# Reading a minibinder's interface with a deaminase

A serine near the target's N-terminus lies where two parts of the starting binder meet: a strand pairs with its backbone and a helix rests against it. The target is 2-iminobutanoate/2-iminopropanoate deaminase from Bilateria, and the minibinder has 86 residues.

Target sequence: MSSLIRKVISTAKAPGPLGAYSQAVLIDRTVYISGQIGMDLSSGQLVPGGLVEEAKQALINIGEILKAAGCDYTNVVKTTVLLADINDLTAVNEIYKQFFKSSFPARAAYQVAALPKGSRVEIEAVAVQGPLSPALL

Starting binder: SRRRRRRRAQREIVDEPLGVSVSVDLKEGILLQEYRGRDPELDRLLDKIAEAFNRLAANGMSDEALDELDDALEEFAEAVERRRRQ

Predicted starting complex, target first:
Amino acid sequence: MSSLIRKVISTAKAPGPLGAYSQAVLIDRTVYISGQIGMDLSSGQLVPGGLVEEAKQALINIGEILKAAGCDYTNVVKTTVLLADINDLTAVNEIYKQFFKSSFPARAAYQVAALPKGSRVEIEAVAVQGPLSPALL
Amino acid sequence: SRRRRRRRAQREIVDEPLGVSVSVDLKEGILLQEYRGRDPELDRLLDKIAEAFNRLAANGMSDEALDELDDALEEFAEAVERRRRQ
């Protein structure tokens, strides 16, 4: 098999890795984005305001990583939504819809035992560098 | 010395025979790294660049943080040059 090129992508506009992982990795045209929590870059802490503000900030952080990869939210094909409490999914969906408006990603959502820094939500994404044809309109 | 301190909007270290590319864009705050080889020293130095870049993000664009990134980039560039001469 011909070697594929692994590119490590980092942006200073999203929180850096807290451990032995990359913020994002690009193989061919596929971008694998590390799970993002509602961490504020300047404070290094979770944004105040609970679940809703954390979900918004996590998606903003994903957006900065997407931009560094030459992408935007329309390039996202898969998301995974990790929740501290599955009953929070309805509220998270209202925020999620503000970022994913068409060509919706495939998605898994589920509850986990714990999330980093006691966050209420973590979102990871897979994107494919464009152009991508719109599925609808 | 101030002669060693210089600010660039973008810096690249590229060596096609070794299969390595490092690009830093300070205006956009983006680091891109590629390495297809298996040299443990080059792997370690790439990690050092990434760590300096992450500290730059956490500490703002201070002169100290920029110097740390520059030092890591220079160490990597020197290691690449040494391999070219072998």

All structures and outcomes here come from computational prediction and may not reflect real binding. Each mutant carries one swap and is compared with the template, the best design up to that point.

## The first helix and the pairing strand

Q: Does isoleucine in place of Ala57 undermine the template's hold on the target?

A: Yes, predicted binding weakens. Ala57, on the binder's first helix, rests against target Ala12. With isoleucine no reliable bound arrangement emerges, perhaps because the larger side chain lacks room.

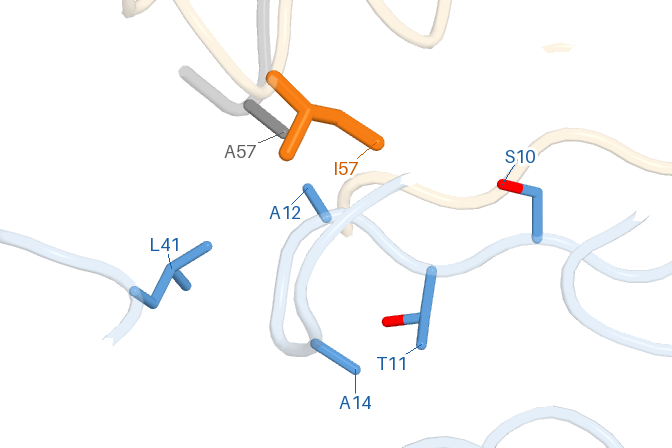
Isoleucine (orange) in place of Ala57 (gray), with target residues in blue, including Thr11, Ala12 and Leu41. Only one of the repeated predictions is pictured each time, with dashes for its possible hydrogen bonds; the discussion ignores those that don't recur across predictions.

Q: Is the binder improved by phenylalanine in place of Leu31?

A: It appears not; modelled binding worsens. Leu31, on the binder's third strand, hydrogen-bonds backbone to backbone with target Ser10. Phenylalanine could make that bond too, yet the complex becomes uncertain, suggesting that the ring fits poorly.

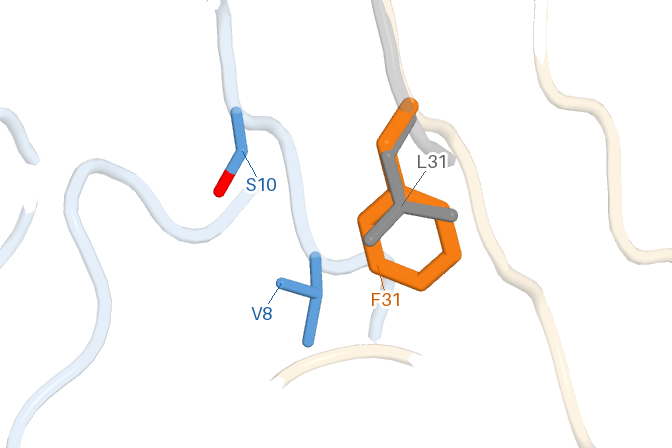
Phenylalanine in place of Leu31, with target Val8 and Ser10.

Q: Does lysine in place of Ala50 make the binder stick better?

A: Yes, predicted binding improves greatly. Ala50, on the first helix, has no lasting contact with the target, whereas lysine hydrogen-bonds to target Ser22. A long side chain with a polar tip probably bridges a gap that alanine cannot. This mutant becomes the template.

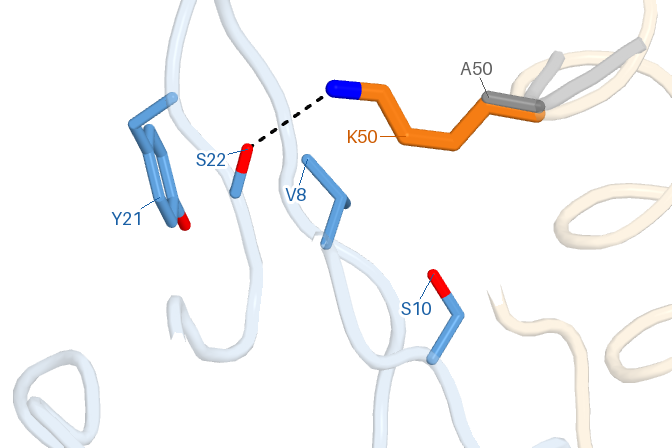
Lysine in place of Ala50, with target Ser10, Tyr21 and Ser22.

Q: True or false: a mutant with leucine in place of Tyr35 outperforms the template.

A: False, the two are predicted to tie. Either side chain at this strand position only grazes target Arg6, so the ring and hydroxyl seem to add little. Tyr35 stays.

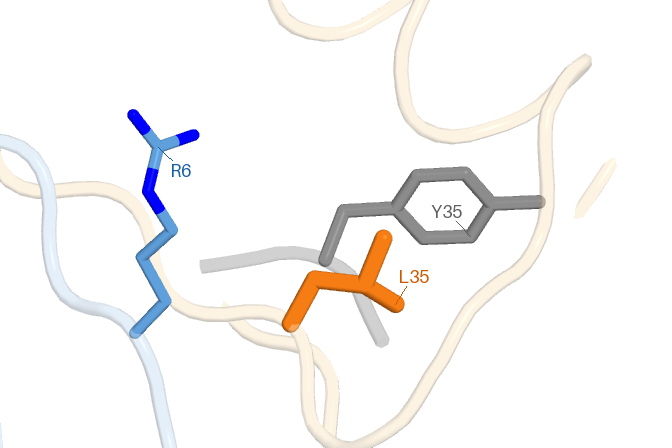
Leucine in place of Tyr35, with target Arg6.

Q: Is binding worse or better with tryptophan in place of Glu34?

A: Worse, by the prediction. From the pairing strand, Glu34 lies against target Ile5 and Lys7 and forms a salt bridge with the lysine. Tryptophan touches the same residues but cannot pair with the charge. That loss, the added bulk or both may be responsible.

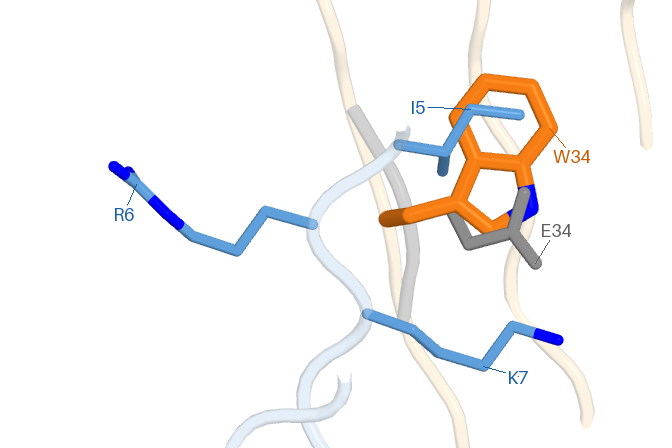
Tryptophan in place of Glu34, with target Ile5, Arg6 and Lys7.

Q: Say whether glutamine in place of Lys50 raises binding.

A: It doesn't; computed binding is flat. The hydrogen bond moves from target Ser22 to Ser10, while binder Leu31 stops packing against Ser10. Reach and a polar tip apparently matter more here than positive charge. Lys50 stays.

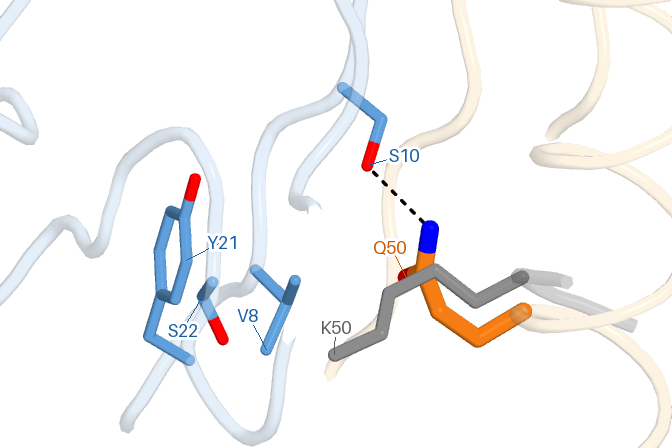
Glutamine in place of Lys50, with target Ser10 and Ser22.

Q: Does aspartate in place of Glu34 undermine what the template does well?

A: Yes, predicted binding falls sharply, and the binder can no longer be placed with confidence. Aspartate keeps the charge but is a carbon shorter, so it may be unable to lie along target Ile5 and Lys7 as glutamate does. Charge alone is evidently not enough.

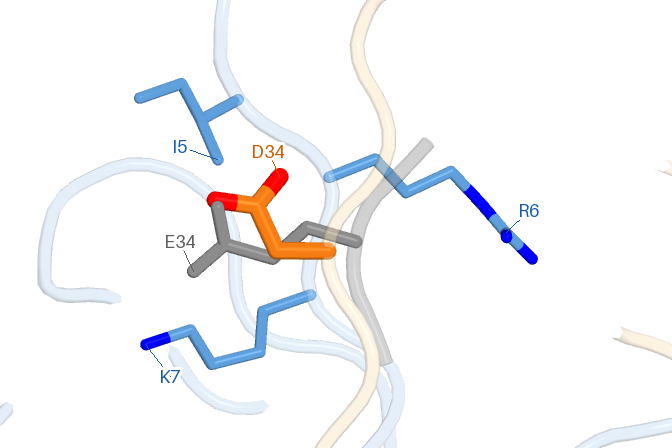
Aspartate in place of Glu34, with target Ile5, Arg6 and Lys7.

Q: Is the binder improved by alanine in place of Leu56?

A: It appears so; modelled binding strengthens. Neither residue at this first-helix position keeps in touch with the target, so the contacts do not explain the gain. A change in the binder's own packing is one possibility. Ala56 joins Lys50 in the template.

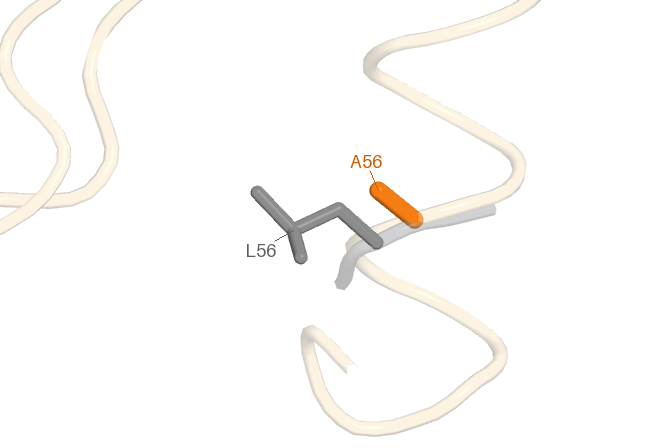
Alanine in place of Leu56, with no target residue close enough to draw.

## The strand opposite target Ser10

Q: Does asparagine in place of Leu31 help the binder stick?

A: No, it makes predicted binding much worse. In this template, Leu31 both pairs with the backbone of target Ser10 and packs against that residue. Asparagine yields no dependable complex. It is polar and less inclined to form strands, and either trait could unsettle the pairing.

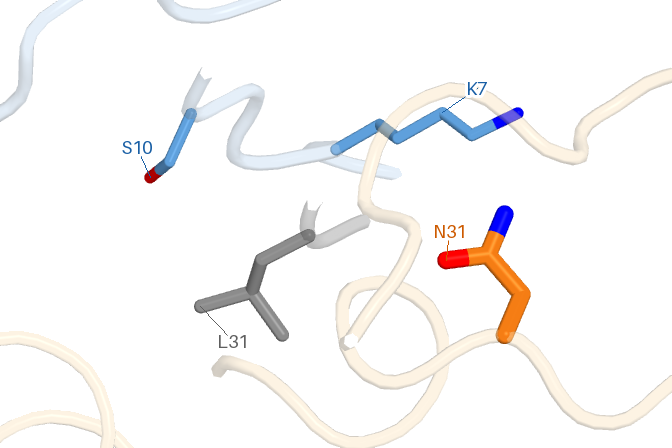
Asparagine in place of Leu31, laid onto the earlier design's pose, with target Lys7 and Ser10.

Q: True or false: a mutant with proline in place of Leu31 outperforms the template.

A: False, it is expected to do far worse. Leucine's bonding and packing with target Ser10 give way to an uncertain arrangement. Proline has no backbone NH and tends to disrupt strands. Taken with phenylalanine and asparagine, this suggests a need for a moderately sized, nonpolar, strand-friendly residue.

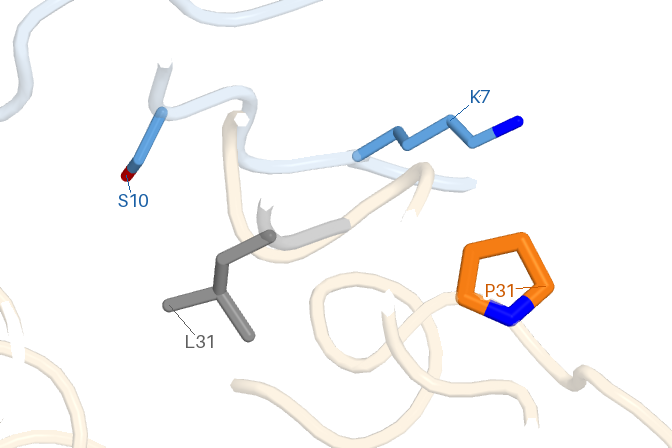
Proline in place of Leu31, laid onto the earlier design's pose, with target Lys7 and Ser10.

## The target's loops and strand edge

Q: Is binding worse or better with histidine in place of Asn54?

A: Better, as modelled. Asn54, on the first helix, only brushes target Gly16 and Pro17. Histidine settles against both and also reaches Gln23. Its flat, polar ring plausibly suits a surface of exposed backbone, proline and glutamine. The template now carries Lys50, His54 and Ala56.

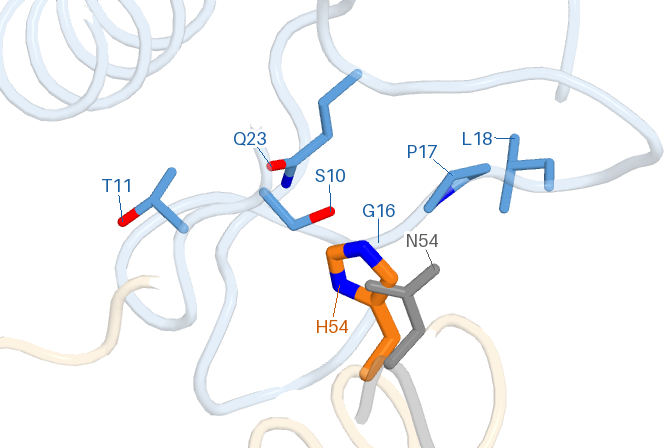
Histidine in place of Asn54, with target residues including Gly16, Pro17 and Gln23.

Q: Say whether phenylalanine in place of Ala57 raises binding.

A: It doesn't; it lowers predicted binding. The ring still meets target Ala12, but binder Gly29 loses its backbone hydrogen bond to target Thr11, and His54 loses touch with target Gln23. As with isoleucine, bulk seems to be the problem, here nudging other contacts apart.

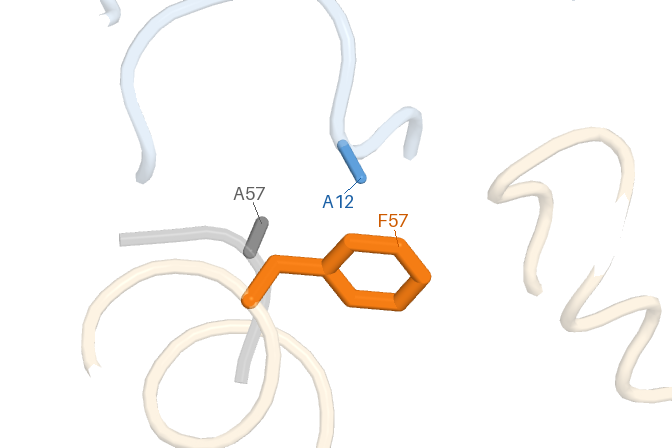
Phenylalanine in place of Ala57, with target Ala12.

Q: Does valine in place of Gln33 undermine the template's hold?

A: Yes, computed binding weakens. Both residues make the same backbone hydrogen bond with target Val8, so the contacts leave the decline unexplained. Valine generally suits strands, but that is no guarantee of a better interface. Gln33 stays.

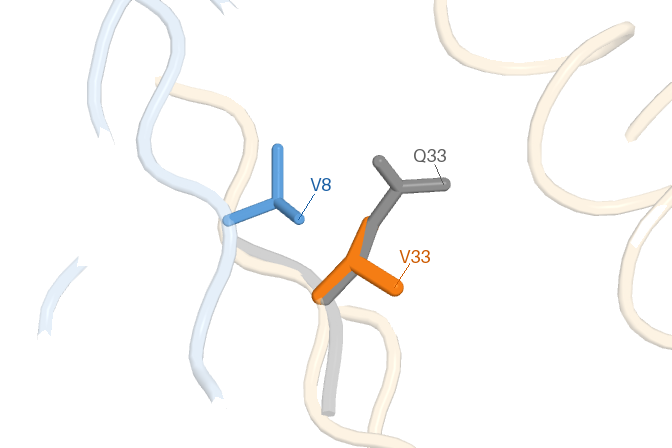
Valine in place of Gln33, with target Val8.

Q: Is the binder improved by leucine in place of His54?

A: It appears not; predicted binding worsens. Leucine keeps the contact with target Pro17 but gives up Gly16 and Gln23, and a regained salt bridge between binder Glu28 and target Lys13 does not make up for it. Histidine's broader coverage of these loops seems to count for more than hydrophobicity.

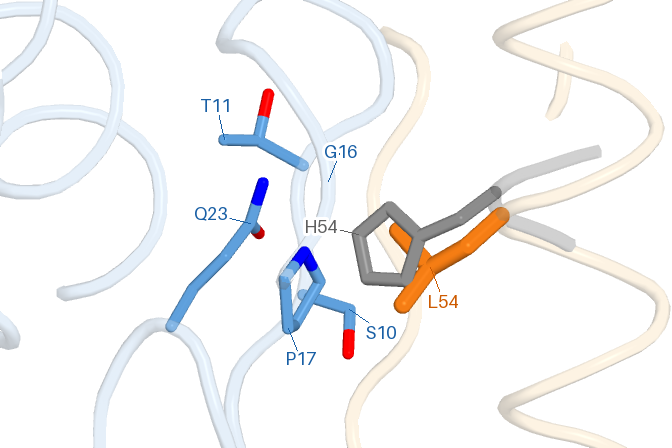
Leucine in place of His54, with target Gly16, Pro17 and Gln23.

Q: Does isoleucine in place of Leu32 make the binder stick better?

A: No, modelled binding stays roughly where it was. Packing at this strand position shifts from target Ile9 to Lys7, and binder Glu34 loses its salt bridge to Lys7. The new contact may offset the losses, or the bridge may be only part of what Glu34 offers. Leu32 stays.

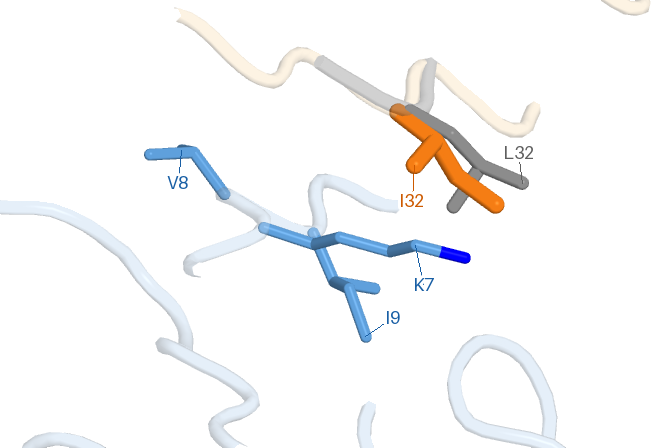
Isoleucine in place of Leu32, with target Lys7, Val8 and Ile9.

## Positions along the binder's helices

Q: True or false: a mutant with glycine in place of Ala57 outperforms the template.

A: False, the prediction is a tie. Alanine's packing on target Ala12 gives way to glancing contact with Ala12 and Leu41. Since both larger residues do worse, staying small seems more important than the methyl group itself. Ala57 stays.

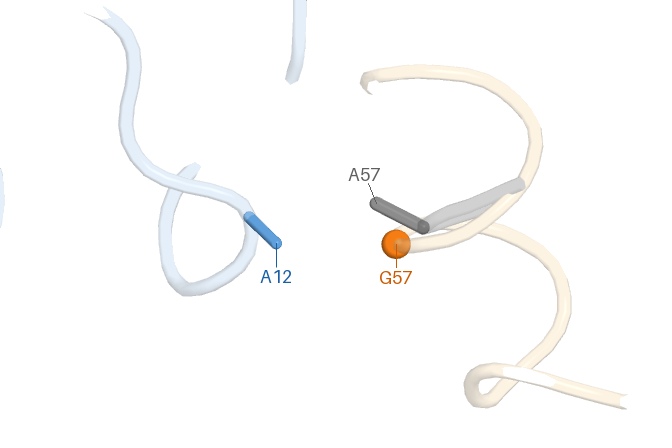
Glycine in place of Ala57, with target Ala12.

Q: Is binding worse or better with glutamate in place of Arg82?

A: Neither; predicted binding is about the same. This position on the second helix has no persistent target contact with either residue, which probably explains why reversing its charge matters so little. Arg82 stays.

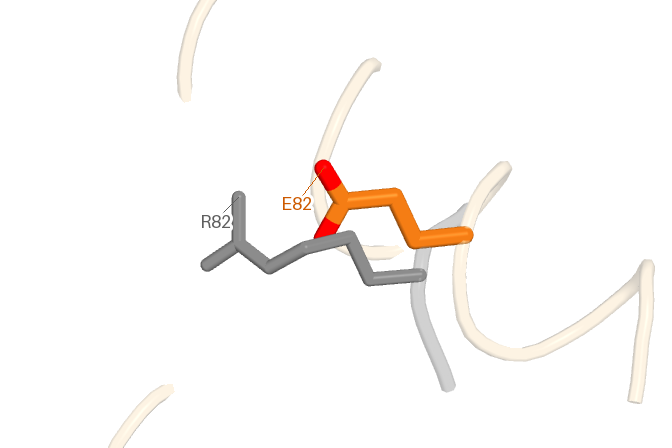
Glutamate in place of Arg82, with no target residue close enough to draw.

Q: Say whether alanine in place of Glu51 raises binding.

A: It doesn't; computed binding is level. Although it is next to Lys50 on the first helix, neither glutamate nor alanine engages the target steadily. Glu51 stays.

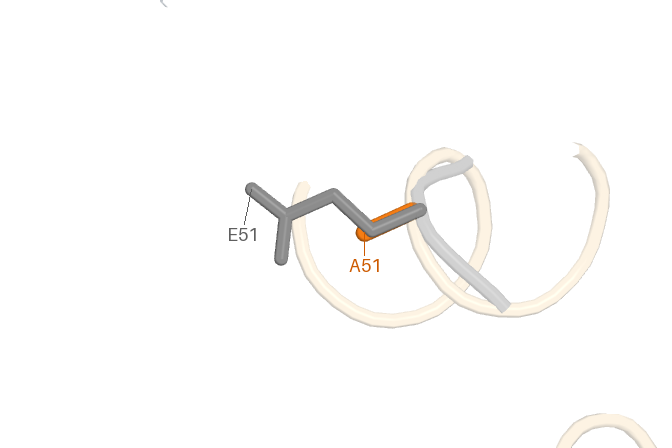
Alanine in place of Glu51, with no target residue close enough to draw.

## What this target wants

The best design overall has lysine in place of Ala50, histidine in place of Asn54 and alanine in place of Leu56. It is predicted to bind far better than the starting binder, with a confidently modelled interface.

Final binder: SRRRRRRRAQREIVDEPLGVSVSVDLKEGILLQEYRGRDPELDRLLDKIKEAFHRAAANGMSDEALDELDDALEEFAEAVERRRRQ

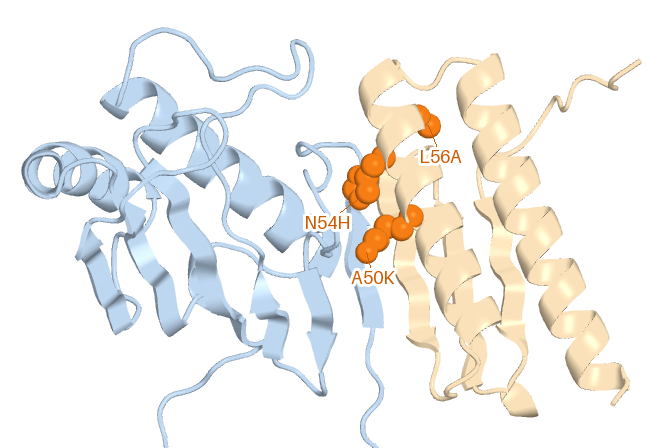
The whole final complex, with the target pale blue, the binder pale orange and the side chains that differ from the start as orange spheres.

The predictions favor a binder strand that pairs with the target's backbone: Gly29 with target Thr11 and Ala12, Leu31 with Ser10, and Gln33 with Val8. Along it they prefer leucine at position 31, glutamine over valine at 33, leucine or isoleucine at 32, and glutamate's combination of length and charge at 34, facing target Lys7. Binder Ile30 and Arg36 add packing on target Ala68 and Ile5, respectively, though neither is varied here.

On the first helix, they favor a long, polar side chain at position 50 that reaches target Ser22 or Ser10, histidine at 54 against target Gly16, Pro17 and Gln23, and a small residue at 57 beside target Ala12. Phe53, also untested, covers target Ser10 through Ala12. Alanine is preferred to leucine at 56 for reasons the contacts do not show, while positions 35, 51 and 82 tolerate the swaps tried.

The predictions argue against bulk at binder position 57, phenylalanine, asparagine or proline at 31, aspartate or tryptophan at 34, and trading the histidine at 54 for leucine.